# A nanobody against ribosomal protein bS16

Our starting design was a nanobody set against a helical face of the small ribosomal subunit protein bS16, from an unclassified member of the candidate division Zixibacteria.

The target: MPVTIRLRRMGANKRAFYRFAVADSRMPRDGRFIEFIGHYHPIYQPAQVELKEDKVFGWLKKGAQMSGTVESIFRNIGLLRKWEALKKGEDVSSLTIAKQLPERARKKRRKAKDKTVAEVKPEAEAKT

The starting nanobody: EVQLVESGGGLVQPGGSLRLSCAASGFSISYFEMSWVRQAPGKGLEWVSYIDQLLDEINYADSVKGRFTISRDNSKNTLYLQMNSLRAEDTASYYCARSFGIGSGPDVWGQGTLVTVSS

In silico complex, binder last:
Amino acid sequence: MPVTIRLRRMGANKRAFYRFAVADSRMPRDGRFIEFIGHYHPIYQPAQVELKEDKVFGWLKKGAQMSGTVESIFRNIGLLRKWEALKKGEDVSSLTIAKQLPERARKKRRKAKDKTVAEVKPEAEAKT
Amino acid sequence: EVQLVESGGGLVQPGGSLRLSCAASGFSISYFEMSWVRQAPGKGLEWVSYIDQLLDEINYADSVKGRFTISRDNSKNTLYLQMNSLRAEDTASYYCARSFGIGSGPDVWGQGTLVTVSS
Repeated sequence: MPVTIRLRRMGANKRAFYRFAVADSRMPRDGRFIEFIGHYHPIYQPAQVELKEDKVFGWLKKGAQMSGTVESIFRNIGLLRKWEALKKGEDVSSLTIAKQLPERARKKRRKAKDKTVAEVKPEAEAKT
Repeated sequence: EVQLVESGGGLVQPGGSLRLSCAASGFSISYFEMSWVRQAPGKGLEWVSYIDQLLDEINYADSVKGRFTISRDNSKNTLYLQMNSLRAEDTASYYCARSFGIGSGPDVWGQGTLVTVSS
């Protein structure tokens, strides 16, 4: 049975937040899902993530799939690294899962010229 | 270092009860399938029971259903086997084993504790 961990939008329009939900892919979109395993609050800076860690690992052990967004979040907070270590039988006692996404580095203004001074003409500031 | 140490075996009369313990160190039992496996004198290994906390699964061999109860205490990192209504055929060395689960075989074993059921 295909089971997927996905985000489900909750809350009012101004302050939307998400829950991590486990669902059978064949169940109606607005119907029941199997269970809720965490929260995601992207409005905060940095974005906040709360997970029931043991439930997440249980579903992954059963072969649950992840939506692309869920996989990205789980990777960025270190959950997938801990999961792979568990599967290998490695000591995970020092592996903690972050409760917030790392802030992305802002794009620096391009001081173009820093790439190389060999260019004959200075680069106009580049683009994005 | 990963280790499993069983205790609580001994001599008991038929119909009696014993509780076995398996103390784990070097890992958390909450992440693994934890099993009891027994070996009667001169016989092969026989799976008895397992618990997998991540999968919320408990299971028993037919020969022990209704008489044996597997449990764990995460705060003590200890697995238990409560054995009631013991019979002579339950006489064996009892081993605690860890595996990842989902068809994986055990990768860590204890040294065993002897249970003898005799009049």

Numbering runs sequentially along each chain, without an antibody scheme. In CDR1, Y31 hydrogen-bonded to target E53 and K82 and rested on F57 and L86. In CDR2, D52 formed a salt bridge with target K61, flanked by binder L54 and L55. In CDR3, F100 lay against target K61, W83, L86 and K87, while I102 also touched K61.

Every structure here was predicted, and every binding verdict was computed from those structures, with nothing measured. We compared each trial with the best design so far, the reference.

## Trial 1: Y31->G, L55->Y

We began with Y31, with its polar and ring contacts, and L55, which leaned on target K61 and K62. With both swaps made, the binder was predicted to bind worse. No reliable pose emerged. Glycine discards the whole tyrosine side chain, a plausible cost, though extra bulk at 55 may have contributed.

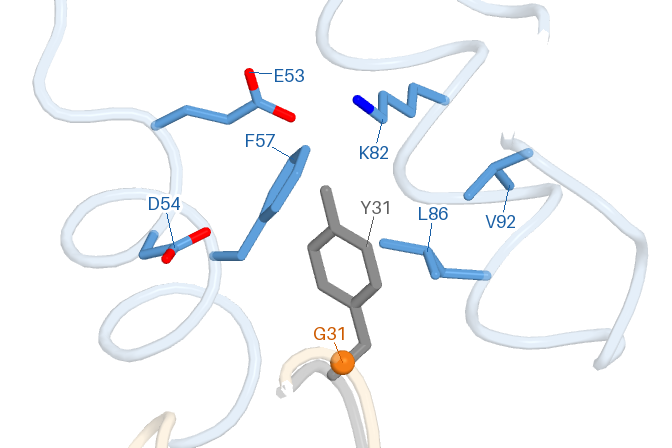
Y31->G on the earlier pose near target E53, F57, K82 and L86, with the old side chain gray, the new orange and the target blue. Only one of the repeated predictions is pictured each time, with dashes for its possible hydrogen bonds; the text follows the consensus of the predictions, so the two can differ.

## Trial 2: F32->Y

F32 only grazed target K61. The tyrosine variant was predicted to be far better able to bind, and became the reference. Y32 hydrogen-bonded to the backbone of target L86 and settled against L86 and G89. The added hydroxyl probably anchored the ring where the helix ends and backbone groups lie exposed.

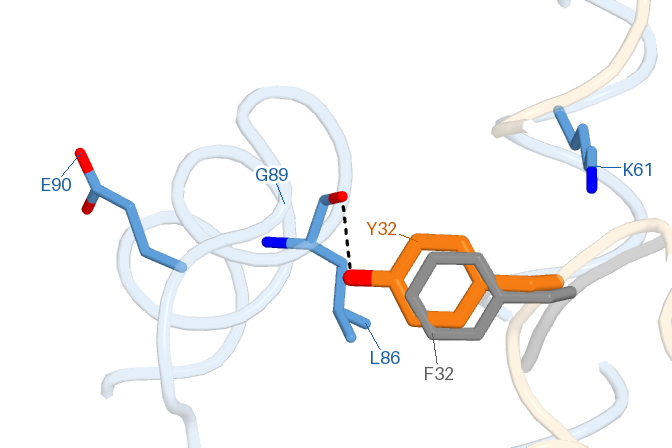
F32->Y with target K61, L86, G89 and E90.

## Trial 3: L55->T, D56->E

L55 lay against target K61 and K62, while D56 had no lasting contact. Predicted binding placed this pair below the reference. The pose shifted, and neither new residue held the target. Y31 lost target F57 and K82, and Y32 lost its hydrogen bond, so the cost apparently reached CDR1.

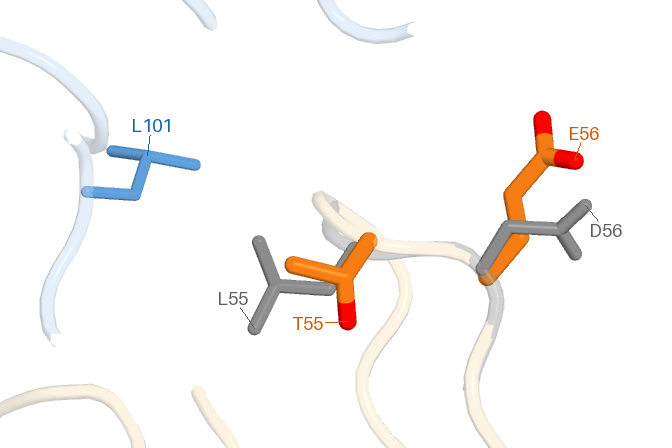
L55->T and D56->E near the target's L101, with the old binder laid onto the new pose.

## Trial 4: D56->E, G101->L

Here the unengaged D56 changed alongside G101, which brushed target K61. With these swaps, the binder was expected to bind worse. E56 gained a salt bridge to target K55, and Y31 a backbone hydrogen bond to K61, but L101 found no steady partner and I102 left K61. A new charge pair evidently guaranteed nothing.

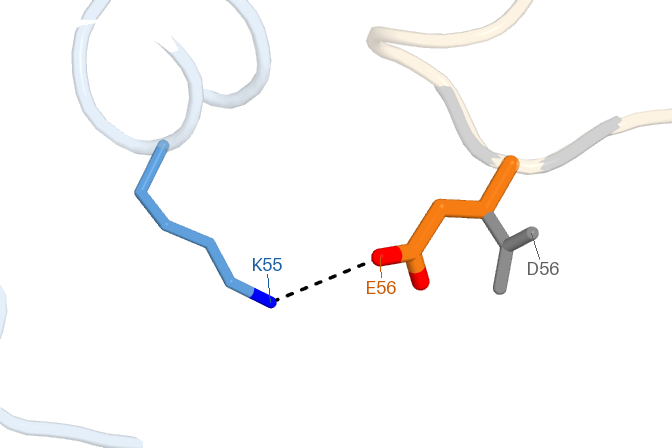
D56->E with target K55, the old binder laid onto the new pose.

## Trial 5: Q53->A, G101->L

Binder Q53 had no regular partner, and G101 scarcely met target K61. This variant was modelled as about equally able to bind, so we kept the reference. A53 stayed unengaged, while L101 met target R75 and N76 in a different pose, which makes the tie hard to interpret.

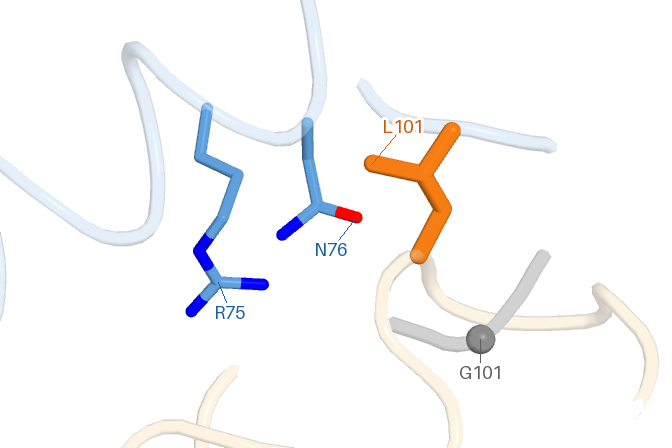
G101->L with target R75 and N76, the old binder laid onto the new pose.

## Trial 6: L54->Y, F100->W

L54 rested on target D54, F57 and K61. F100 touched target K61, W83, L86 and K87, its backbone hydrogen-bonding to K61. The prediction put the pair far below the reference, without a dependable pose. Both swaps added bulk, and either might have crowded the interface.

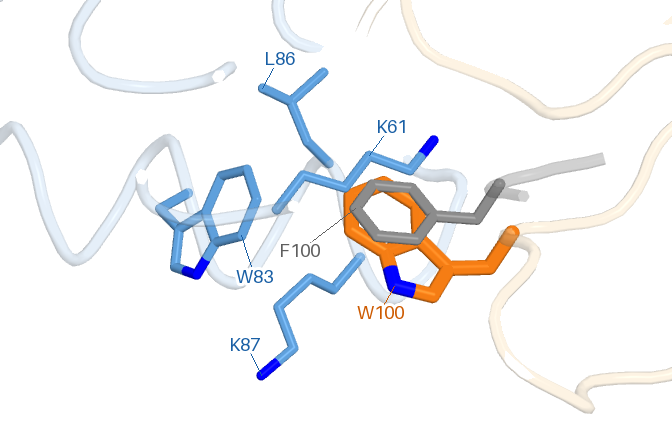
F100->W with target K61, W83, L86 and K87.

## Trial 7: Y32->H, L54->P, F100->P

These swaps reached all the CDRs: Y32 at target L86 and G89, L54 at F57, and F100 at W83. With them, the binder was predicted to bind far worse, and its placement was uncertain. Histidine is shorter than tyrosine, and proline restricts the backbone, so several causes were plausible.

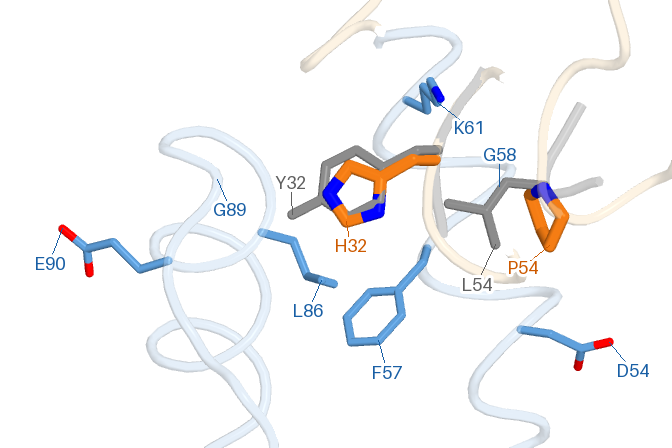
L54->P and Y32->H on the earlier pose, near target D54, F57, K61 and L86.

## Trial 8: E33->L

E33 made only glancing contact with target K61. The leucine variant was predicted to be far less able to bind, and yielded no trustworthy pose. So faint a contact did not explain so large a drop.

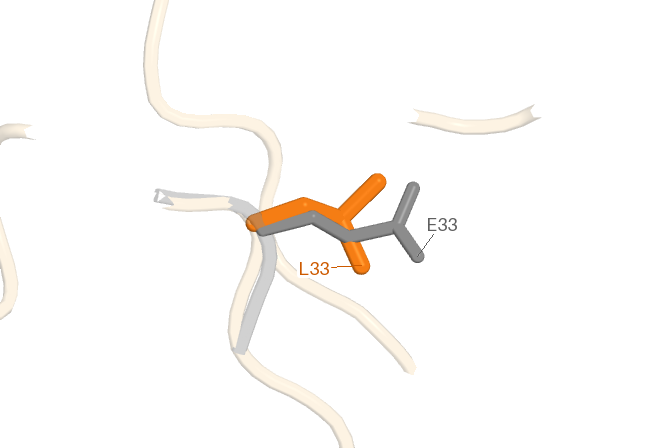
E33->L on the earlier pose, with no target residue close enough to draw.

## Trial 9: Y31->F, Y32->P

Y31 hydrogen-bonded to target E53 and K82, and Y32 to the backbone of L86. Computed binding fell far below the reference, with no secure pose. Both hydroxyls were gone, but proline could also have bent the loop, so we could not blame F31 alone.

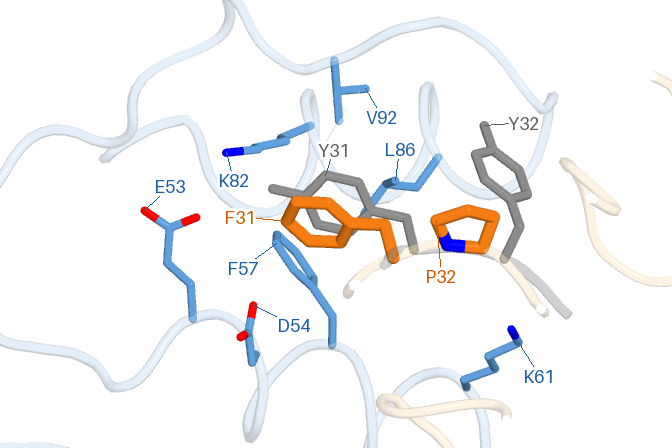
Y31->F and Y32->P with target E53, F57, K82 and L86.

## Trial 10: Y31->Q, Y32->K

The same tyrosines also covered target F57, L86 and G89. With these replacements, the binder was expected to bind far worse. The pose was unresolved. Flexible polar chains can hydrogen-bond, but probably could not replace rings on this partly hydrophobic patch.

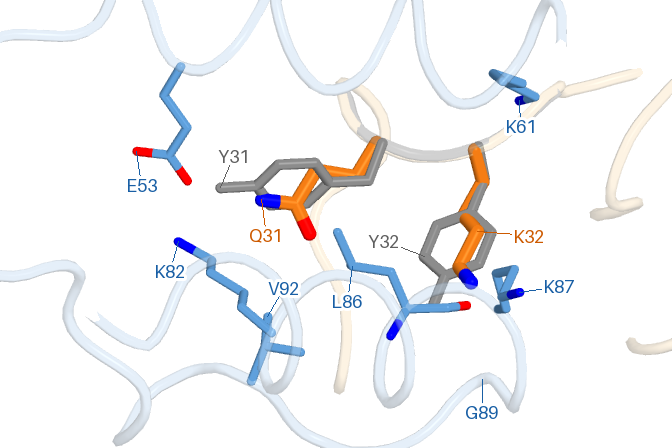
Y31->Q and Y32->K on the earlier pose, near target E53, K82, L86 and G89.

## Trial 11: L54->F, F100->N

L54 and F100 both bordered target K61, with F100 also against W83. This variant was modelled as far less able to bind, and no convincing pose appeared. Asparagine gives up a broad hydrophobic surface, while the ring at 54 may have fitted poorly.

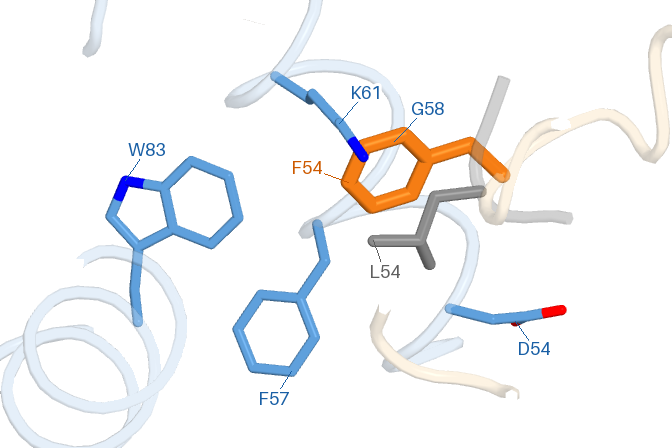
L54->F on the earlier pose, near target D54, F57, K61 and W83.

## Trial 12: E33->L, L55->T, G101->L

E33 and G101 skimmed target K61, and L55 leaned on K61 and K62. Predicted binding placed the trio above the reference, and all three swaps were carried forward.

L33 still only skimmed target K61, T55 kept K61 and K62, and L101 now lay against K61, perhaps suiting the lysine's hydrocarbon stem. Y31 gained a backbone hydrogen bond to that lysine. Meanwhile binder Y32, L54 and I102 let go of target G89, F57 and K61, respectively. Each swap had appeared before without a gain, so the benefit seemed to depend on the combination.

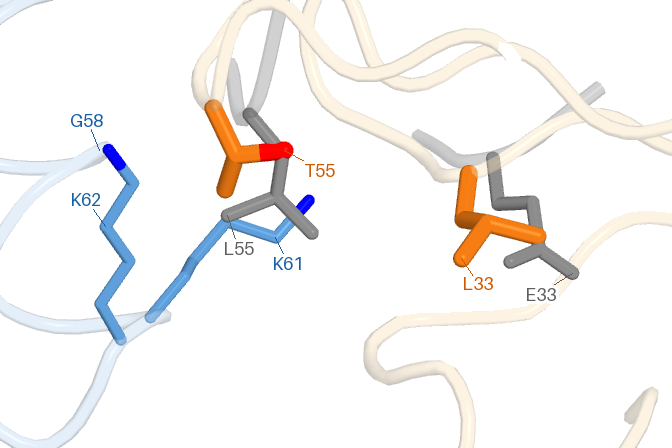
L55->T and E33->L with target G58, K61 and K62.

## Trial 13: Y31->G, L33->H, L101->Y

Y31 now touched target F57, L86 and V92 and hydrogen-bonded to K61 and K82. L33 grazed K61, and L101 rested on it. With these swaps, the binder was predicted to bind far worse, and had no reliable pose. Stripping Y31 was again a suspect, though not in isolation.

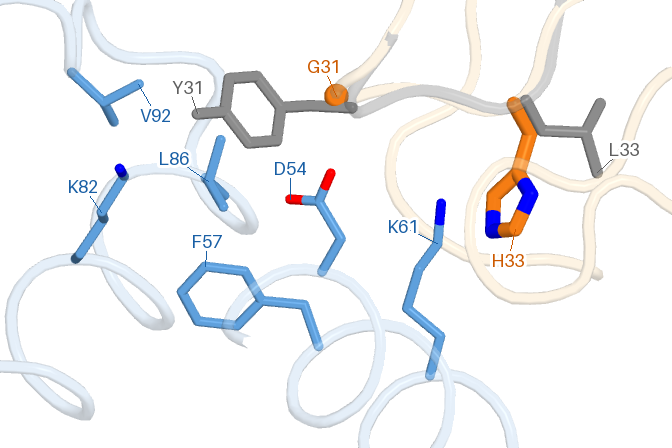
Y31->G and L33->H on the earlier pose, near target F57, K61, K82 and L86.

## Trial 14: Y31->R, Y32->F, R98->K

Both tyrosines lay on target L86, while R98 just reached G89. The variant was predicted to be far less able to bind, and could not be placed with confidence. Arginine near target K82 may have been repelled, and F32 lacked the hydroxyl that helped in trial 2.

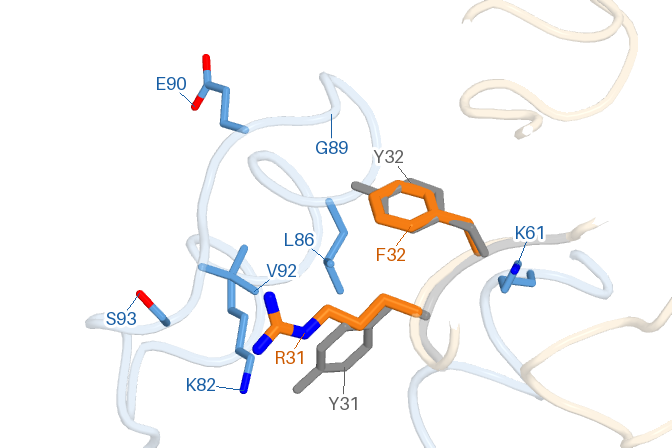
Y31->R and Y32->F on the earlier pose, near target K61, K82, L86 and G89.

## Trial 15: Y32->F, D52->E, F100->P

Y32 held the backbone of target L86, D52 paired with K61, and F100 covered W83. The calculation put predicted binding far below the reference, with no settled pose. Losing a hydroxyl, lengthening the acid and removing an aromatic ring could each have mattered.

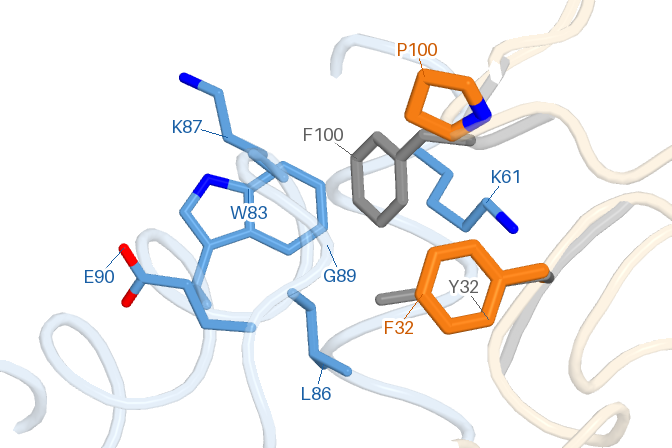
F100->P and Y32->F on the earlier pose, near target K61, W83, L86 and K87.

## Trial 16: S30->H, I102->V

Neither S30 nor, by now, I102 touched the target consistently. With both swaps, the binder was expected to bind better, and it became the reference. H30 lay against target D54 and hydrogen-bonded to it, while V102 remained unengaged. Histidine's greater reach toward that acid was the likelier explanation, although it was not tested alone.

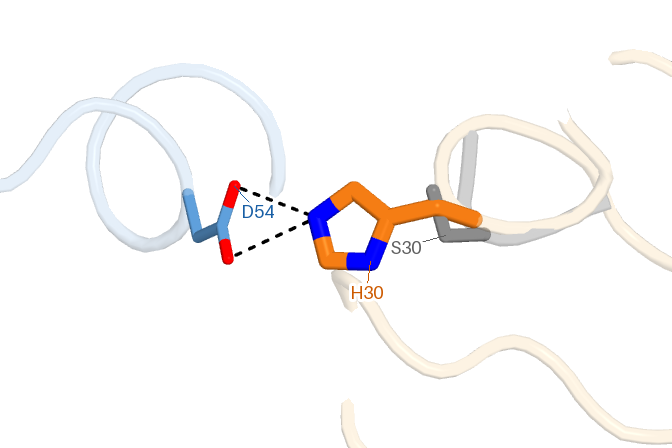
S30->H with target D54.

## Trial 17: H30->G, Y31->E, F100->Y

H30 held target D54, Y31 spanned F57, K82 and L86, and F100 sat against W83. This variant was modelled as far less able to bind, with no credible pose. Glycine removed the side chain that met D54, and the other swaps put polar groups near hydrophobic surfaces, any of which might have hurt.

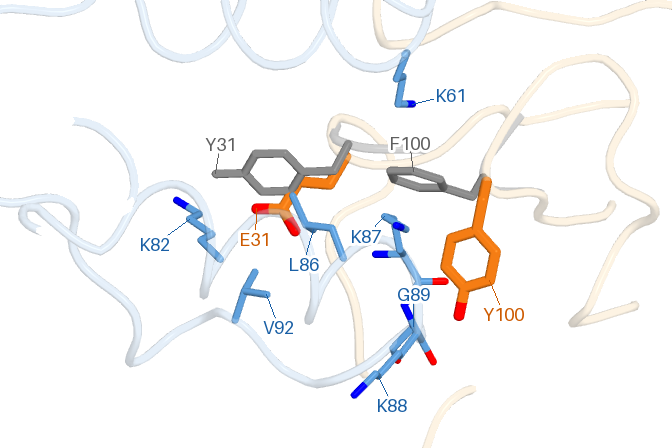
F100->Y and Y31->E on the earlier pose, near target K61, K82, L86 and K87.

## What this target wants

The best design came from trial 16 and carried S30->H, F32->Y, E33->L, L55->T, G101->L and I102->V. It had a confidently modelled interface and was predicted to bind far better than the start.

Its sequence: EVQLVESGGGLVQPGGSLRLSCAASGFSIHYYLMSWVRQAPGKGLEWVSYIDQLTDEINYADSVKGRFTISRDNSKNTLYLQMNSLRAEDTASYYCARSFLVGSGPDVWGQGTLVTVSS

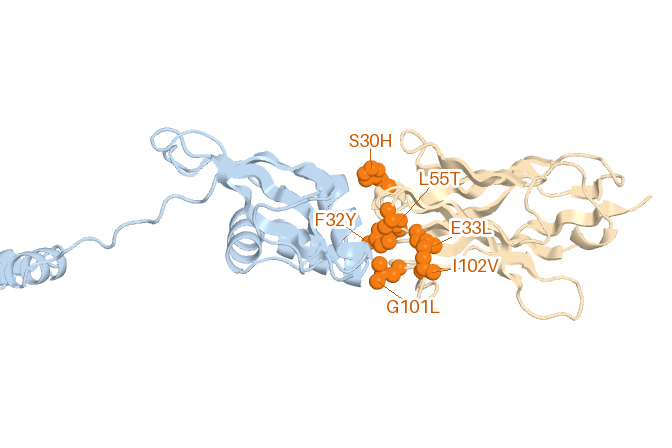
The whole final complex, with the target pale blue, the binder pale orange and side chains that differ from the start as orange spheres.

The predictions favor aromatic rings around target L86: Y31, also reaching F57 and K82; Y32, with a hydroxyl for the L86 backbone; and F100, against W83 and K87. Tyrosine at 32 had the clearest support, from a single swap.

Around target K61, they favor the binder's acidic D52, modestly sized L54, T55 and L101, and backbone hydrogen bonds from Y31 and F100. At the edge, a hydrogen-bonding H30 suited target D54.

They argue against replacing binder Y31, Y32, L54 or F100, and against D56->E, though those changes always came with others. They also warn against taking E33->L alone, since it was favored only together with L55->T and G101->L.